# Shaping a nanobody against a bacterial acyl-CoA thioesterase

The target is a bacterial acyl-CoA thioesterase, an enzyme that hydrolyses acyl-CoA to a free acid and coenzyme A. Its site combines helices, a strand and neighbouring loops.

Target sequence: MTNAKGKTPSESAVVTRYLVMPQQANPQGTAFGGAIMGWIDMVAAMAAERHCGTEVVTAGIDSLSFKAPIRIGDHVVLEAAVNYVSRSSMEVGVRVTREDPATGISQLATTAYLTLVALDKDKNPVTAPALVPKTDEEKRRYENAKRRVQQRKERLRQQA

Starting nanobody: ELQLVESGGGLVQAGGSLTVSCAASGRLSSYHFTGWSRQAPGKERELVAGILRSGATIYADTVKGRFTISRDNAKNTLYLQMNSLKPEDTAMYYCAAVRFEGLQGSSAYWGQGTQVTVSG

In silico complex, binder last:
Amino acid sequence: MTNAKGKTPSESAVVTRYLVMPQQANPQGTAFGGAIMGWIDMVAAMAAERHCGTEVVTAGIDSLSFKAPIRIGDHVVLEAAVNYVSRSSMEVGVRVTREDPATGISQLATTAYLTLVALDKDKNPVTAPALVPKTDEEKRRYENAKRRVQQRKERLRQQA
Amino acid sequence: ELQLVESGGGLVQAGGSLTVSCAASGRLSSYHFTGWSRQAPGKERELVAGILRSGATIYADTVKGRFTISRDNAKNTLYLQMNSLKPEDTAMYYCAAVRFEGLQGSSAYWGQGTQVTVSG
Repeated sequence: MTNAKGKTPSESAVVTRYLVMPQQANPQGTAFGGAIMGWIDMVAAMAAERHCGTEVVTAGIDSLSFKAPIRIGDHVVLEAAVNYVSRSSMEVGVRVTREDPATGISQLATTAYLTLVALDKDKNPVTAPALVPKTDEEKRRYENAKRRVQQRKERLRQQA
Repeated sequence: ELQLVESGGGLVQAGGSLTVSCAASGRLSSYHFTGWSRQAPGKERELVAGILRSGATIYADTVKGRFTISRDNAKNTLYLQMNSLKPEDTAMYYCAAVRFEGLQGSSAYWGQGTQVTVSG
């Protein structure tokens, strides 16, 4: 039970595997990036919901670059974890790996960082439970996310 | 079945601006993803920009800061405002929408595309 102490990233982490089917593909046989983004958003929402226990909404996504093509017949593995929490906002990182099941070769396709906001039943922001990183890896992700959050705030202030 | 019709493409000088539009036959706001992809000759189709059901926008790194996606839900129209255009932005631009159907199903809908050519 973590009510008073918050929750670790691992307690809400989500791992999901999808098969890329023709319905998700461009004419050339590569997965449509929009379908992949839909999966990313869904898996990120699940991790955030598991952390905060309430409805969530995606408020933002950092820009993406796909590092490897994803093709029909590939498995796409999405690993989501809450990296950072500030009041009602959560940063969720999603690591997207493509795997060719015939060869077993696996490649990082992209990493996405999403900002999700916890909502109460009236759709107002509500405070999310604290995040308590435990492992060295979780602590590193926390510090990296804290820097990203600060950079996003700086960009917004300079664009005002 | 959702129909998507792009318009507004054309020839433009480098550094110029252009807006492309996508008229939809149904409610775009009900789709999990609506957005734009592009395909240059001899290259793979790539995602340019999108809007999630929540309204959150996403951009490819190559266009961030230059392109702005928006959606008018009353008109069922998706827009892409393209500024500071470069010859590398020359491509056929396709409107797309994705709806998830059940646990693993999804469908992507595509328009026929509108050509954007950037010279100079």

On the target, F32 precedes a glycine-rich helical surface that carries M37, W39, D41 and M42. Target residues Q23 to Q28 and V57 to S65 form most of the remaining site. Numbering is sequential along each chain and follows no antibody scheme.

All structures and binding effects described here are computed, and none has been measured. Each mutant is made from the current lead, initially the starting nanobody, and compared with it.

## 1. F33Y

In the F33Y mutant, predicted recognition of the target is about equal to that of the current lead. Binder F33, in CDR1, lies against target F32, G34 and M37. Tyrosine keeps only G34, while binder D61 gains contacts with target L64 and S65, perhaps compensating. The change is not kept.

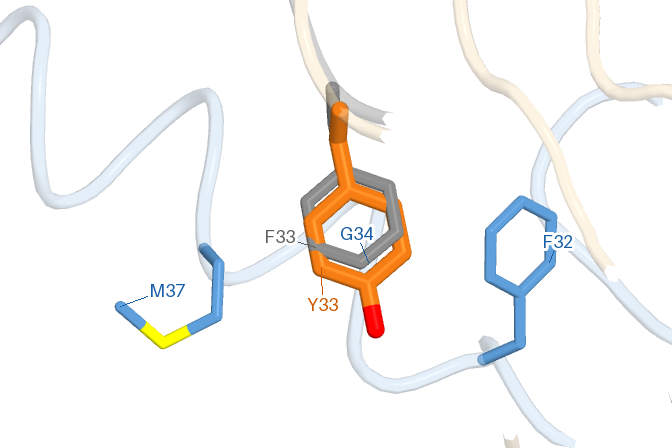
F33Y beside target F32, G34 and M37, with the old side chain gray, the new one orange and target residues blue. These views use one predicted model apiece and draw its polar contacts as dashes; the text goes by what most predictions agree on, which may be fewer bonds.

## 2. L52F

With L52F, the nanobody is predicted to bind more weakly than the current lead. This CDR2 leucine touches target D41 and I61, and phenylalanine adds M37. However, binder F33 loses target F32, and binder Y59 loses its backbone hydrogen bond to target L64. The larger ring may displace its neighbours, and leucine stays.

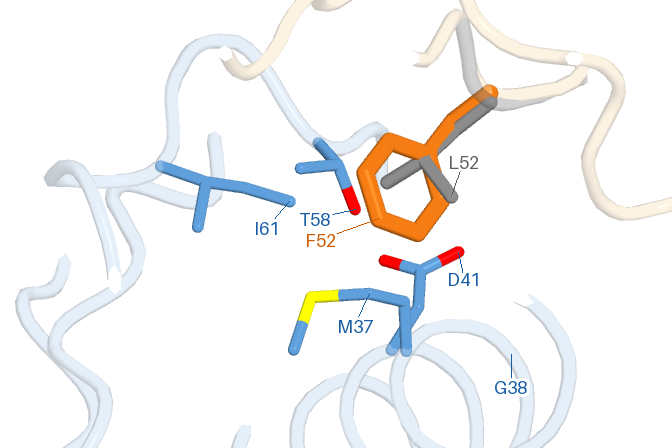
L52F among target M37, D41, T58 and I61.

## 3. A56H

The binder is altered by A56H, and its modelled grip loosens. The CDR2 alanine rests on target T58, whereas histidine reaches G60 and I61 and hydrogen-bonds to the I61 backbone. Elsewhere, binder F33 loses target M37, and binder E44 loses its salt bridge to target R71. Extra bulk against the strand may shift the nanobody. Alanine is retained.

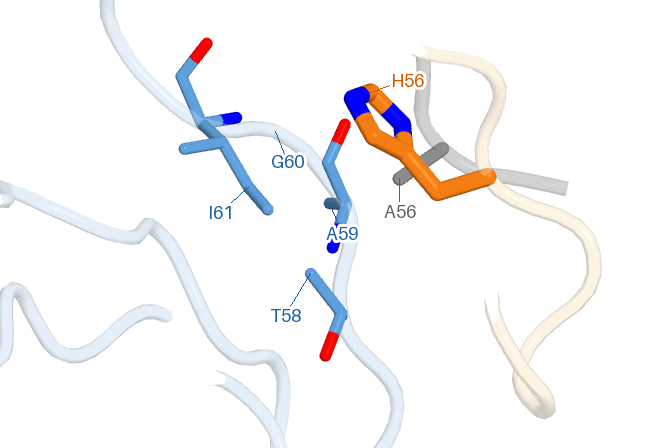
A56H along target T58, A59, G60 and I61.

## 4. S54T

The binder bearing S54T is predicted to underperform the current lead. In CDR2, serine hydrogen-bonds to the backbone of target T58. Threonine trades that bond for contact with target V57, possibly because its methyl group turns the hydroxyl away. Serine remains.

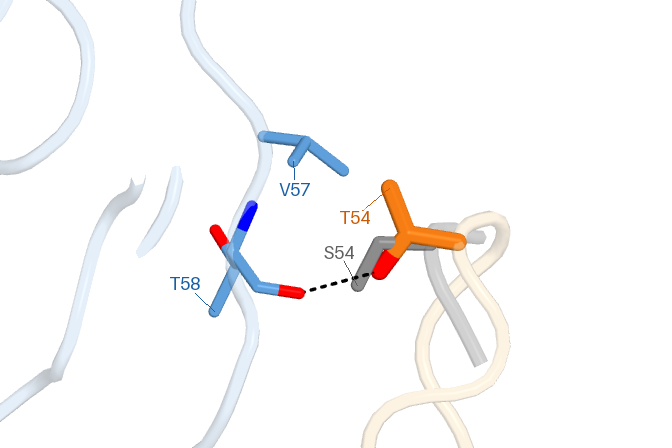
S54T next to target V57 and T58.

## 5. Q104G and A108V

It seems from the prediction that the Q104G and A108V mutant binds more strongly than the current lead. Both positions lie in CDR3. Alanine only grazes target Q23 and F32, but valine sits against Q24 and F32 and forms a backbone hydrogen bond with Q23. Binder position 104 makes only light contact before and after.

Binder Y59 and D61 lose their backbone bonds to target L64, a cost the closer CDR3 fit may outweigh. Neither change is tested alone, and both are carried forward.

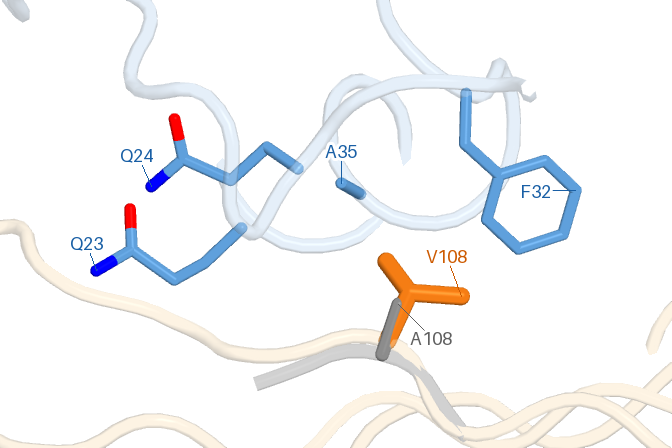
A108V with target Q23, Q24, F32 and A35.

## 6. L52F and F100R

In the L52F and F100R mutant, predicted recognition is poorer than in the current lead. Binder F52 again adds target M37. In CDR3, binder F100 covers target G38, W39 and M42, while arginine merely brushes M42. A charge seems ill suited to that nonpolar patch, but L52F was already unfavourable alone, so arginine's share is uncertain. Both are dropped.

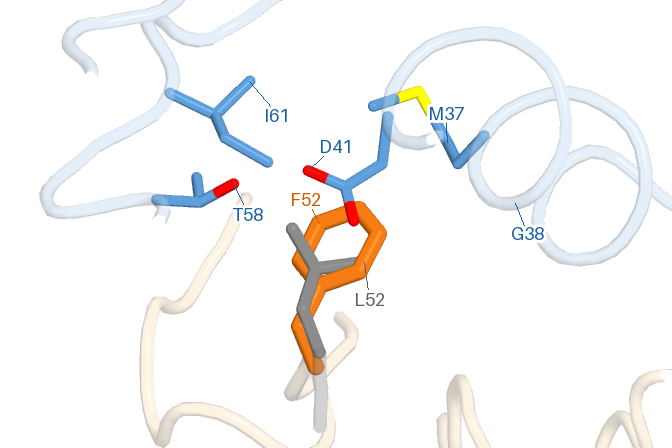
L52F near target M37, G38, D41 and I61.

## 7. F33S and Y59I

With F33S and Y59I, the nanobody is expected to bind far more weakly than the current lead. Serine hydrogen-bonds to the backbone of target G34 but gives up the ring's packing across F32, G34 and M37. Binder position 59, in CDR2, exchanges a faint contact with target L64 for one with S63. The missing ring is a plausible but unisolated cause. Neither change survives.

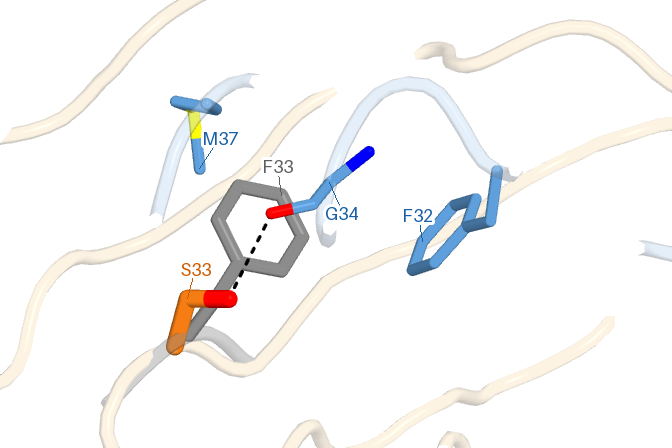
F33S facing target F32, G34 and M37.

## 8. F33G and G104Q

The binder is altered by F33G and G104Q, and its computed grip loosens greatly. Glycine leaves binder position 33 without a lasting contact, while the restored glutamine skims target R17, Y18 and Q24. Both mutants lacking an aromatic ring at 33 fare badly, suggesting that it matters, although each carries a second change. The current lead stands.

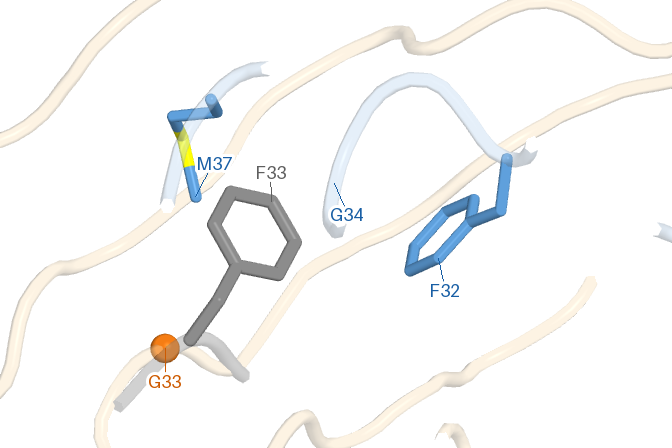
F33G opposite target F32, G34 and M37.

## 9. H32K

The binder bearing H32K is predicted to outperform the current lead. The CDR1 histidine hydrogen-bonds to target D41 and the G38 backbone. Lysine lies against both and forms a salt bridge with D41, so its dependable positive charge probably suits this acid better. The backbone bonds from binder Y59 and D61 to target L64 also return. H32K is adopted.

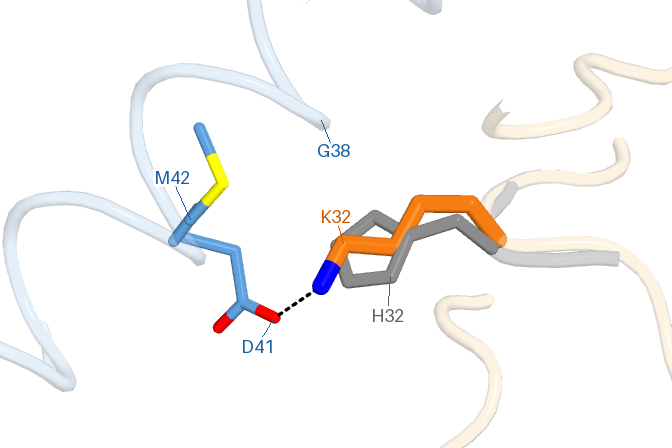
H32K with target G38, D41 and M42.

## 10. I58G

The I58G mutant appears, in the model, to bind more strongly than the current lead. The CDR2 isoleucine contacts target M37 and I61, whereas glycine hardly reaches I61 and L64. Binder L47 now meets target L64 and binder A56 meets target G60, although binder D61 loses its backbone bond to target L64. Removing the side chain may let the surrounding surface settle closer. I58G joins the current lead.

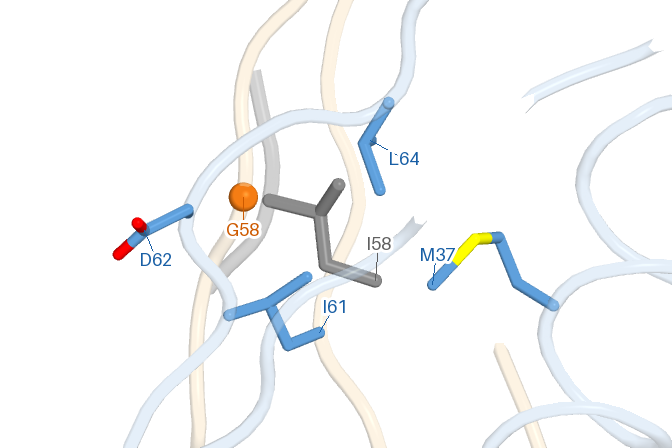
I58G near target M37, I61, D62 and L64.

## 11. Y59F

In the Y59F mutant, predicted recognition roughly matches that of the current lead. Either residue bonds to target L64 backbone to backbone, an interaction that should not need the tyrosine hydroxyl. Tyrosine stays.

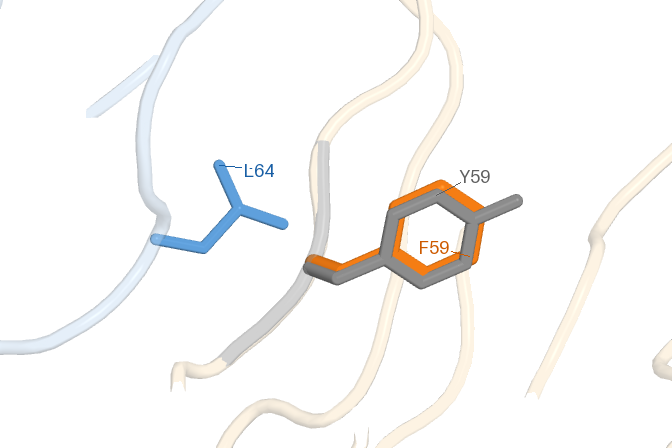
Y59F beside target L64.

## 12. G50K and S106G

With G50K and S106G, the nanobody is predicted to bind far more weakly than the current lead. Beforehand, binder G50 in CDR2 lies just within reach of target L64, and binder S106 in CDR3 hydrogen-bonds to target Q24. The mutant cannot be placed reliably, so contacts cannot explain the result. Crowding by lysine is only a possibility. Both changes are discarded.

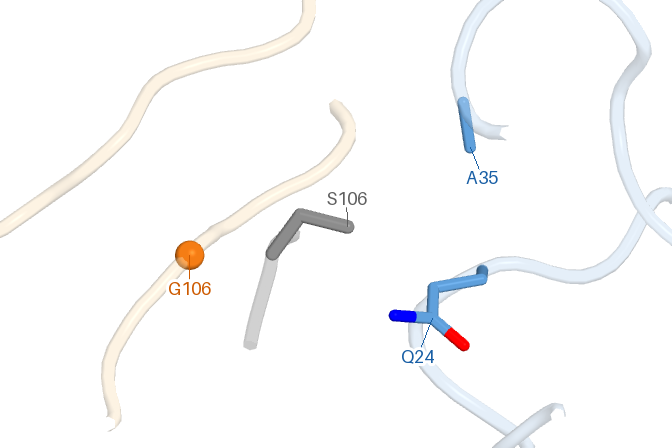
S106G near target Q24 and A35, with the mutant laid onto the current lead's pose.

## 13. S30D and S106A

The binder is altered by S30D and S106A, and its modelled grip stays much as it was. Binder position 30, in CDR1, has no persistent contact as either residue. Binder A106 lacks the serine hydroxyl but bonds to target Q24 through its own backbone, which may explain the tolerance. Neither change is retained.

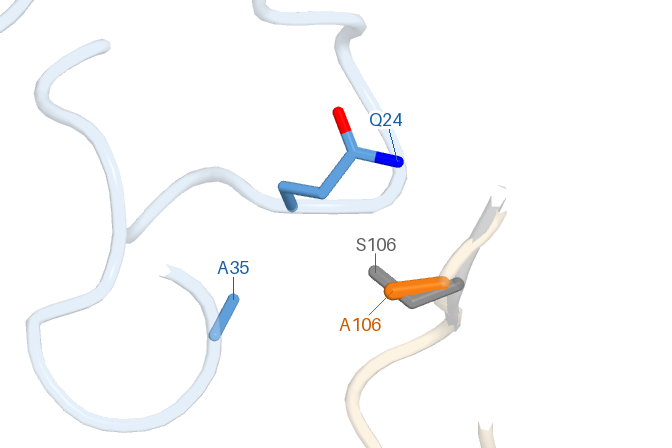
S106A next to target Q24 and A35.

## 14. A56N

The binder bearing A56N is expected to underperform the current lead. Alanine now fits against target T58, A59 and G60. Asparagine adds hydrogen bonds to the T58 and G60 backbones, but binder E44, R45 and L52 lose target Q28, P27 and T58, respectively. As with histidine, a larger residue seems to gain local bonds at the expense of the wider fit. Alanine stays.

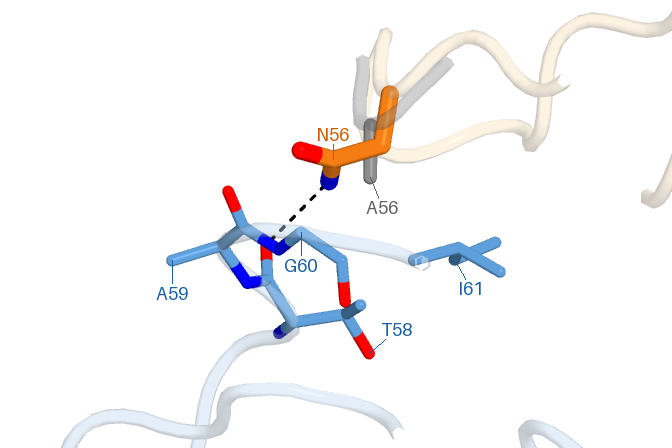
A56N along target T58, A59, G60 and I61.

## 15. A96M

It seems from the prediction that the A96M mutant binds far less strongly than the current lead. Alanine, at the base of CDR3, sits against target F32. Methionine meets target G34 instead, and binder F33 also loses target F32. The longer side chain probably disturbs the space that receives this target ring, and it is rejected.

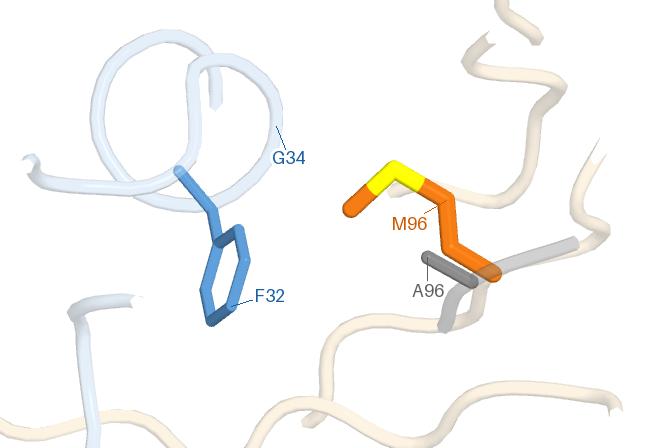
A96M beside target F32 and G34.

## 16. S106Y and V108Y

In the S106Y and V108Y mutant, predicted recognition is far poorer than in the current lead. Binder Y106 exchanges the hydrogen bond to target Q24 for packing against Q24, A35 and W39. Binder Y108 still touches target Q24 and F32 and bonds to the A25 backbone, but loses the backbone bond with Q23. The rings may crowd the interface, since binder R45 and A56 also lose contacts. Their effects cannot be separated, and both are dropped.

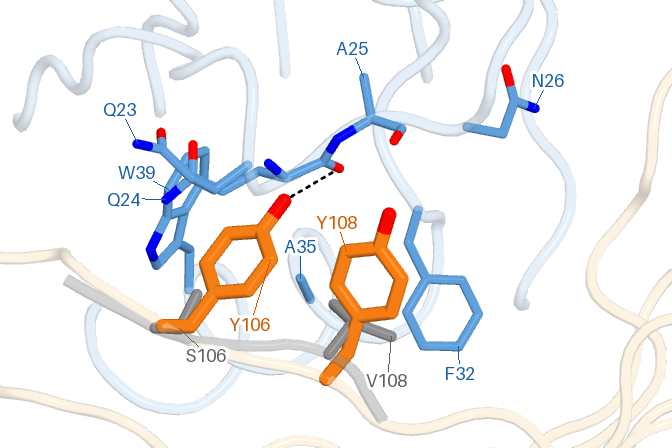
S106Y and V108Y among target Q23, Q24, A25, F32, A35 and W39.

## 17. K32D

With K32D, the nanobody is predicted to bind more weakly than the current lead. Aspartate loses the salt bridge to target D41 and the packing against G38, and finds no stable replacement. Repulsion between the acids would fit the earlier preference for lysine over histidine. Lysine remains.

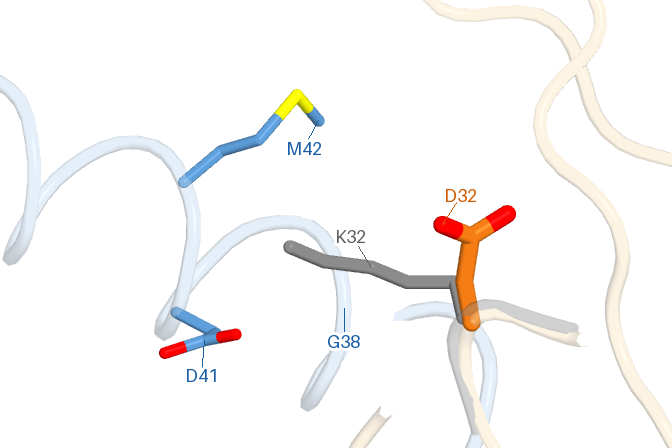
K32D facing target G38, D41 and M42.

## 18. F100I and S107T

The binder is altered by F100I and S107T, and its computed grip is essentially unchanged. Isoleucine keeps target M42 but loses G38 and W39, while binder K32 gains contact with M42. Binder position 107, in CDR3, only grazes target Q23 either way. A smaller hydrophobic residue at 100 appears adequate in this pairing, but neither change is adopted.

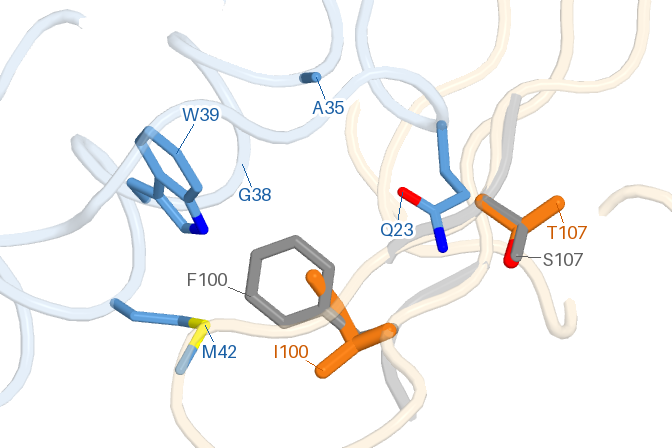
F100I and S107T with target Q23, G38, W39 and M42.

## The resulting design

The best design is mutant 10, which carries H32K, I58G, Q104G and A108V. It is predicted to bind far better than the starting nanobody, and its interface is modelled with confidence.

Final sequence: ELQLVESGGGLVQAGGSLTVSCAASGRLSSYKFTGWSRQAPGKERELVAGILRSGATGYADTVKGRFTISRDNAKNTLYLQMNSLKPEDTAMYYCAAVRFEGLGGSSVYWGQGTQVTVSG

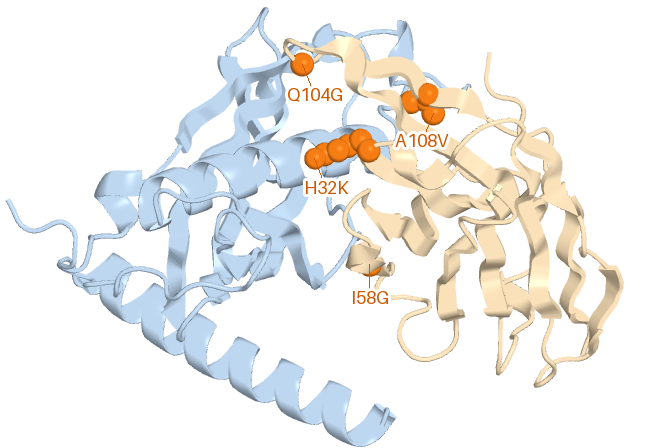
The final complex, with the target pale blue, the binder pale orange and side chains that differ from the start as orange spheres.

## What this target wants from a binder

The predictions favour a close nonpolar fit around target F32 and the adjoining helix, supplied by binder F33, L47, A96, V98, V108 and W110. Binder position 33 appears to need an aromatic ring and 96 a small side chain. Valine at 108 is favoured together with glycine at 104. At binder position 100, phenylalanine or isoleucine can cover target M42, while at binder position 32 a positive lysine is preferred opposite target D41.

Along target T58 to L64, the predictions favour small CDR2 residues: serine at 54 for its hydrogen bond, alanine at 56 and glycine at 58. Binder position 59 bonds through its backbone and accepts tyrosine or phenylalanine.

On the binder, they argue against an acid at 32, phenylalanine at 52, threonine at 54 and larger residues at 56 or 96. Paired changes also cast doubt on lysine at 50, arginine at 100 and tyrosines at 106 and 108. Added bulk often makes new local contacts while costing others, so the favoured side chains are those that preserve the fit of the whole interface.